# Mutating a minibinder against a malic enzyme-like protein

The target is a malic enzyme-like NAD(P)-binding protein from Achromobacter.

Target sequence: MKIPVFHDDQHGTAITVSAAFINGLKVVGKDIKQVKVVTSGAGAAALACLDLMVDLGLPLENVWVTDIEGVVYEGRTVLMDPDKARFAQKTDARKLAEVIEGADVFLGLSAGGVLKPEMVAAMGPRPLILALANPTPEIL

Starting binder sequence: QPREIIIVLISPGGIFSGKVLEGISDEDFEALIDLFNEFMEEAEEAAEEGDEEKIEAIVRKYTKKFQEAYEEIEKRLRQ

In silico complex, binder last:
Amino acid sequence: MKIPVFHDDQHGTAITVSAAFINGLKVVGKDIKQVKVVTSGAGAAALACLDLMVDLGLPLENVWVTDIEGVVYEGRTVLMDPDKARFAQKTDARKLAEVIEGADVFLGLSAGGVLKPEMVAAMGPRPLILALANPTPEIL
Amino acid sequence: QPREIIIVLISPGGIFSGKVLEGISDEDFEALIDLFNEFMEEAEEAAEEGDEEKIEAIVRKYTKKFQEAYEEIEKRLRQ
């Protein structure tokens, strides 16, 4: 068998976030194959985290990405690129508040003030909130 | 209204997690969400400045703030 090799800080960050995700799901007693994940932020770090989570068993259809323009939906043209488009969902939803309803996990990578108590109250039971800060590569 | 929440702060320098808290008040729940948004605002500002040492200091600062908040909430729940 070949040993997996990670070559950049995005993959190292994704491993750390995925470990927190898996361990958090164990604590709340949820199955990775059945959880709904919503992210605020669609930068390279966020997408790398989601890619690894999908590789680990998170269904792609259960992933909802948002950014400053709102929900990443199929057919959106503003603020789109090929990496972000892989996560586009077929939906009429446009705002974070719409897709966070019933969600099990929130992954925050964008500006504060977007996650309101009402939104968290609308999430599923025992919600898991993950915040990722982007530190220097030299620290790792 | 009993609430349950887990908040996890993540950096390449480490994972800093809170506890599952049951039976917390609406006021304490809102305070935890406000603290989370404070963290996100400071972390974004530090990232925009390109100050990598500041980012890690912010993560350590808020890890302590969350730990203290959880301890205070637990004291109220035991009373």

All structures here, and all verdicts on whether binding rises, falls or holds, are computed rather than measured.

## Design 1: F29->Q and F36->P

After F29->Q and F36->P, the binder is predicted to lose affinity relative to the baseline, the best design so far (initially the starting sequence). Both phenylalanines sit in its first helix: F29 touches target P117 and V120, and F36 meets target F106, L115, I129 and A131. The variant has no reliable placement, perhaps because glutamine is polar and proline disrupts helices.

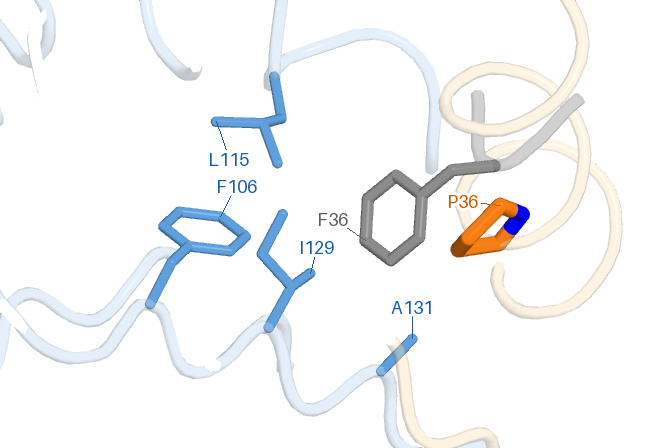
F36->P near target F106, L115, I129 and A131, with the old side chain gray, the new one orange and target residues blue. The close-ups each come from a single predicted structure, whose polar contacts are dashed; some don't hold up in repeat predictions, and the text doesn't count them.

## Design 2: I10->L and M40->L

The variant with I10->L and M40->L is set against the baseline, and its predicted binding is inferior. In the baseline, first-strand I10 contacts target T16, V17, A20 and L132, while first-helix M40 spans target G108, L109, S110, G112 and A131. Leucine keeps both sites hydrophobic, so shape may matter, but the binding mode becomes too uncertain to tell.

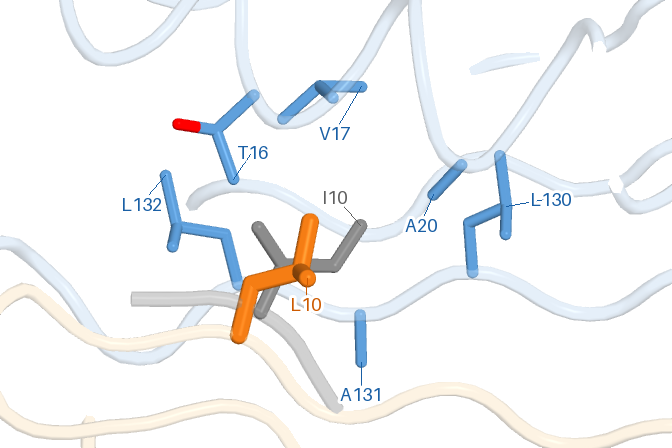
I10->L beside target T16, V17, A20 and L132.

## Design 3: F29->I and F36->Y

Judged against the baseline, F29->I with F36->Y confers no predicted change in binding. Isoleucine loses target P117 and only grazes V120, whereas tyrosine keeps the partners of F36. Binder I33 and A43 gain contact with target L115 and A133, respectively, possibly compensating. Neither mutation is kept.

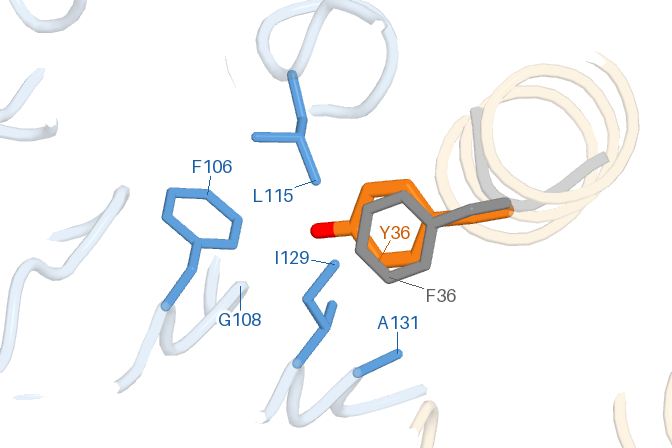
F36->Y among target F106, L115, I129 and A131.

## Design 4: M40->L

Where M40->L is made alone, predicted affinity is preserved. Leucine retains target G108 and A131 but no longer reaches loop residues L109, S110 and G112. This tolerance suggests that the loss in design 2 involves I10->L, alone or in combination. The baseline keeps methionine.

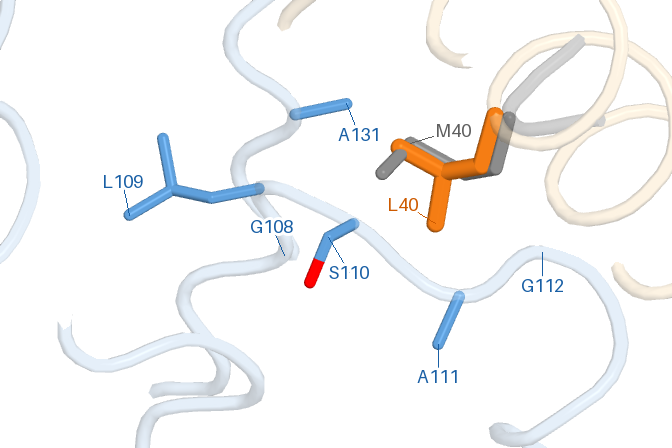
M40->L beside target G108 through G112 and A131.

## Design 5: A43->F

The modelled interface after A43->F is plausibly less stable. In the binder's first helix, A43 just brushes target A133. With phenylalanine the binder has no dependable position, so there may be too little room for a ring.

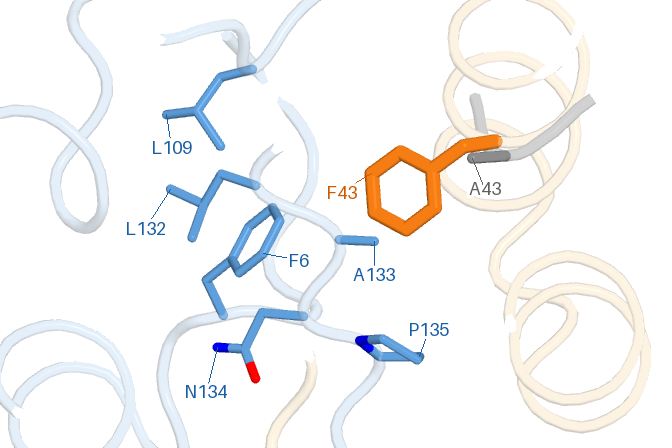
A43->F near target L132, A133, N134 and P135.

## Design 6: F29->L and F36->N

Predicted binding after F29->L and F36->N is worse than that of the baseline. The new contacts cannot be read reliably. Small, polar asparagine seems a poor match for the greasy target patch around F106 and I129, although its effect is not isolated.

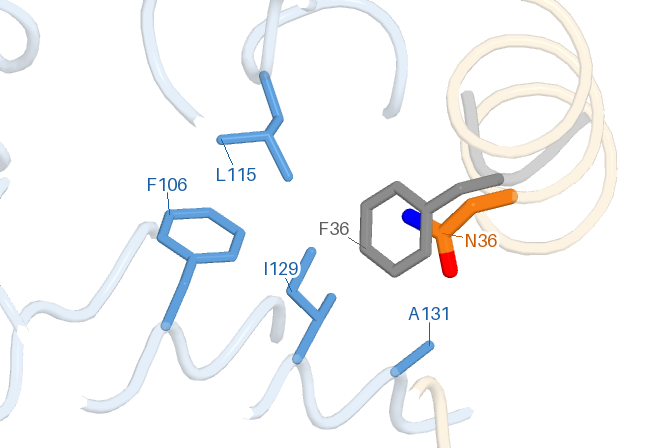
F36->N facing target F106, L115, I129 and A131.

## Design 7: V8->I and E53->D

After V8->I and E53->D, the binder is expected to match the baseline in affinity. First-strand position 8 keeps its backbone hydrogen bonds to target I129 and A131, and the larger side chain reaches target A20 and L128 as well as L130. Position 53, in the second helix, has no lasting target contact either way. Despite the extra packing, the pair is not adopted.

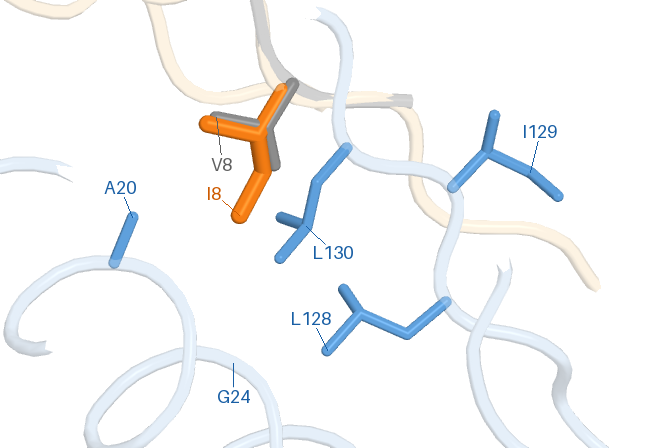
V8->I near target A20, L128 and L130.

## Design 8: A43->I

The A43->I variant is set against the baseline, and its computed binding is indistinguishable. Isoleucine rests more fully on target A133, but the binder shifts, and its P12 and E52 lose target P135. Gain and loss may cancel, and alanine stays.

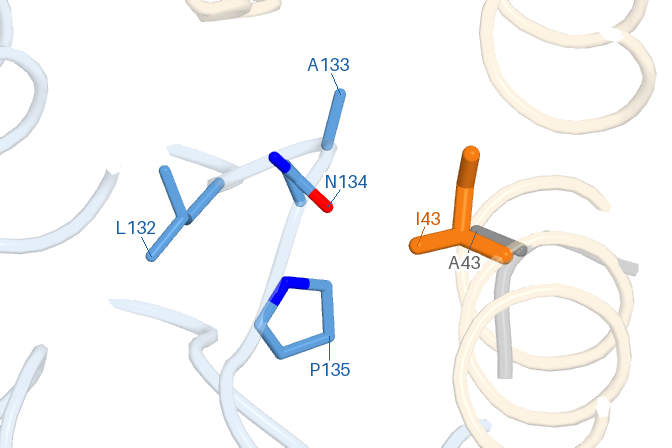
A43->I beside target A133 and P135.

## Design 9: I33->F and E52->A

Judged against the baseline, I33->F with E52->A diminishes predicted binding. First-helix I33 originally lies against target K116, P117 and V120, and second-helix E52 against target P135. The variant cannot be placed with confidence, and either mutation could be responsible.

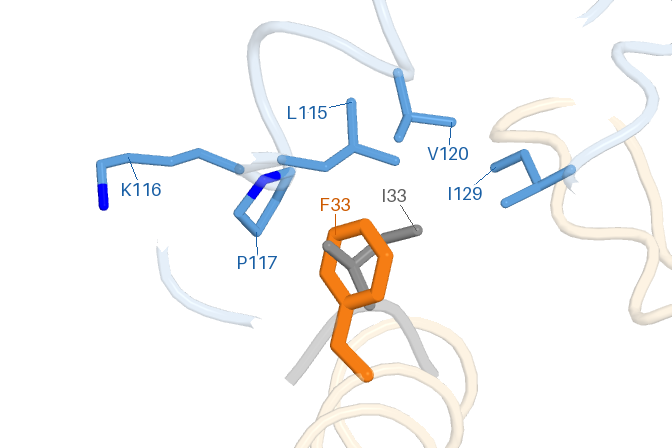
I33->F near target K116, P117 and V120.

## Design 10: E52->A and E56->D

Where E52->A and E56->D are made, modelled affinity holds. Alanine still touches target P135, second-helix position 56 makes no persistent contact, and binder F29 gains target A121. This points to I33->F, perhaps through crowding, as the likelier problem in design 9. The baseline is unchanged.

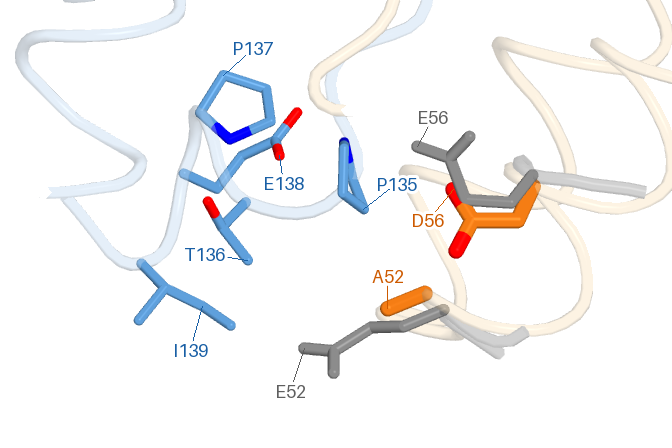
E52->A and E56->D with target P135 through I139.

## Design 11: E4->Q and E56->V

The predicted interface after E4->Q and E56->V is plausibly less stable, and its geometry is uncertain. Binder E4, in the first strand, forms a salt bridge with target R126 that neutral glutamine cannot make. That may explain the loss, though valine could also unsettle the binder's second helix.

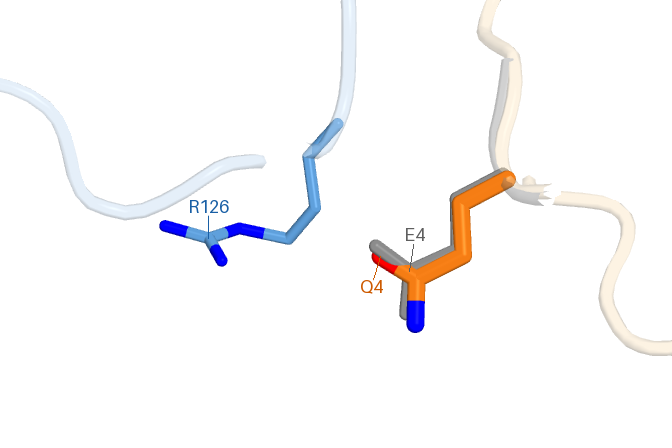
E4->Q beside target R126.

## Design 12: F36->Y and E53->R

Predicted binding after F36->Y and E53->R is far better than that of the baseline, and both are carried forward. Y36 keeps target F106, L115, I129 and A131, while R53, like the glutamate, has no steady target partner. Binder F29, I33 and M40 gain target A121, L115 and A111, respectively, and binder N37 loses its packing against target G113.

These small changes do not explain so large a gain. Tyrosine also appears in the neutral design 3, but neither mutation is tested alone, so the credit belongs to the pair.

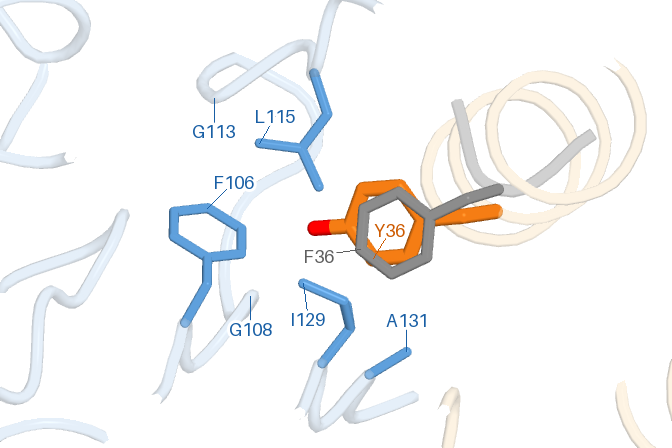
F36->Y with target F106, G113, L115, I129 and A131.

## Design 13: Y36->W and E41->Q

After Y36->W and E41->Q, the binder is predicted to show a large loss in affinity relative to the new baseline. No trustworthy arrangement emerges. Since first-helix E41 only skims target A111, the likelier cause is that tryptophan is too bulky for the hydrophobic site Y36 occupies.

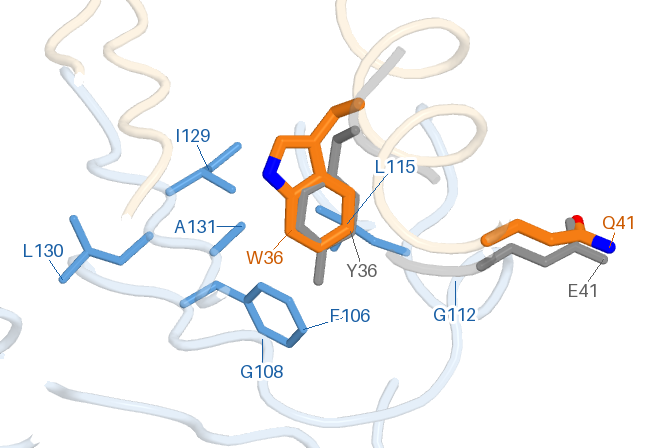
Y36->W and E41->Q near target F106, G112, L115 and I129.

## Design 14: I6->L and A47->S

The variant with I6->L and A47->S is set against the baseline, and its predicted binding is superior. First-strand L6 keeps the backbone hydrogen bonds to target P127 and I129, and touches target V27 in addition to V28 and L128. In the first helix, S47 retains alanine's contacts with target P135 and P137 and adds hydrogen bonds to the backbone of target N134 and P135. A small hydroxyl group suits exposed loop backbone, but either mutation may contribute. Both join the baseline.

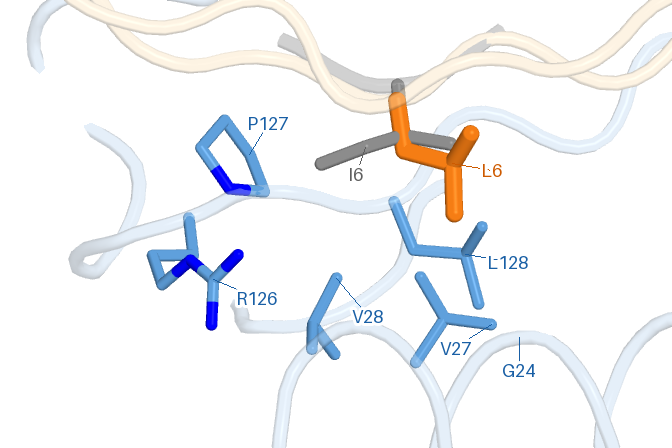
I6->L beside target V27, V28 and L128.

## Design 15: F29->L

Judged against the baseline, F29->L confers weaker predicted binding. Leucine holds target V120 and A121 but loses P117, and among other shifts, binder E44 loses its hydrogen bond to the backbone of target A111. Aromatic rings stack well against proline, which may favor F29, although design 3 loses that contact without a net penalty in another background.

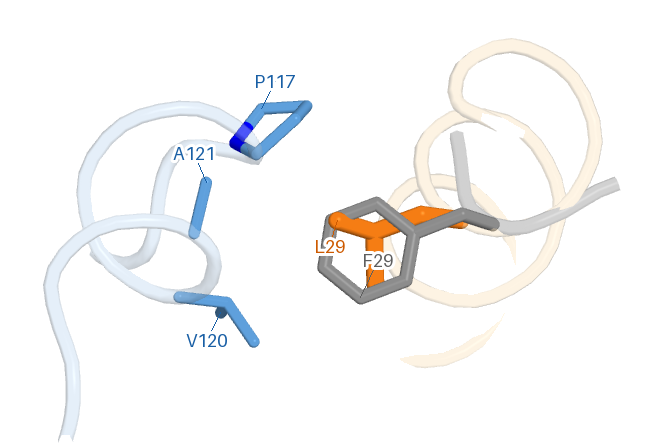
F29->L facing target P117, V120 and A121.

## Design 16: L6->M

Where L6->M is made, predicted affinity climbs, and methionine enters the baseline. Its partners are the same as leucine's. Elsewhere, binder E4 and N37 gain hydrogen bonds to the backbone of target R126 and G113, respectively, while some packing against target S110, V114 and L115 is lost. Flexible methionine may let the interface settle differently, but its own contacts do not explain the gain.

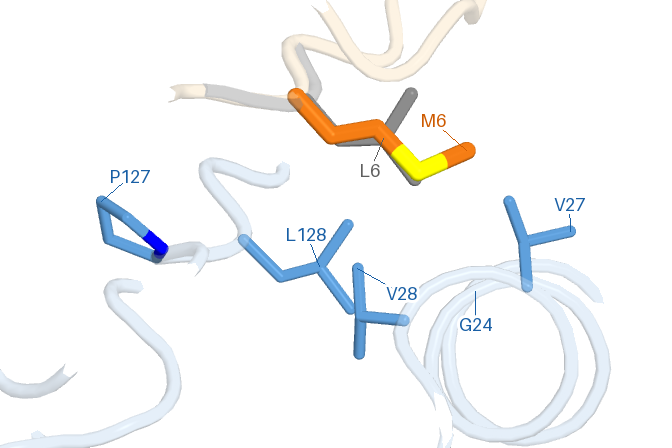
L6->M against target V27, V28 and L128.

## Design 17: Q67->S

Predicted binding after Q67->S is on par with that of the baseline. Neither side chain at this second-helix position engages the target consistently, and the only new contact is between binder E4 and target P125. The mutation is not kept.

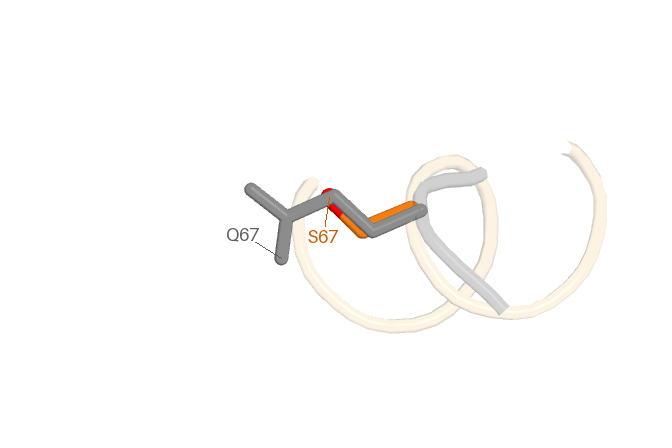
Q67->S, with no target residue near enough to draw.

## The resulting binder

Design 16 is the best overall, with predicted binding far better than at the start. It carries I6->M, F36->Y, A47->S and E53->R.

Final sequence: QPREIMIVLISPGGIFSGKVLEGISDEDFEALIDLYNEFMEEAEEASEEGDERKIEAIVRKYTKKFQEAYEEIEKRLRQ

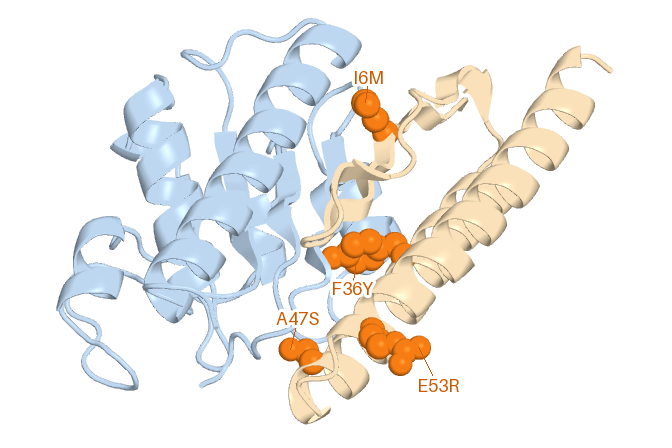
The final complex, with the target pale blue, the binder pale orange and side chains that differ from the start as orange spheres.

## What this target wants from a binder

The predictions favor a binder strand whose positions 6, 8 and 10 pair with the target backbone from P127 to A133 and carry hydrophobic side chains. Methionine does best of those tried at 6, valine or isoleucine serves at 8, and isoleucine is the safer choice at 10. Glutamate at 4, beside target R126, appears worth keeping.

Along the binder's first helix, they favor phenylalanine at 29, isoleucine at 33 and a single aromatic ring at 36, best as tyrosine accompanied by R53 in the second helix. Position 40 accepts methionine or leucine. Binder N37 and S47 supply hydrogen bonds to the backbone of target loops.

Designs with proline, asparagine or tryptophan at binder position 36, or phenylalanine at 33 or 43, are all predicted to bind worse, though of these only A43->F is tested alone. Extra packing at one site is not enough to ensure a predicted gain.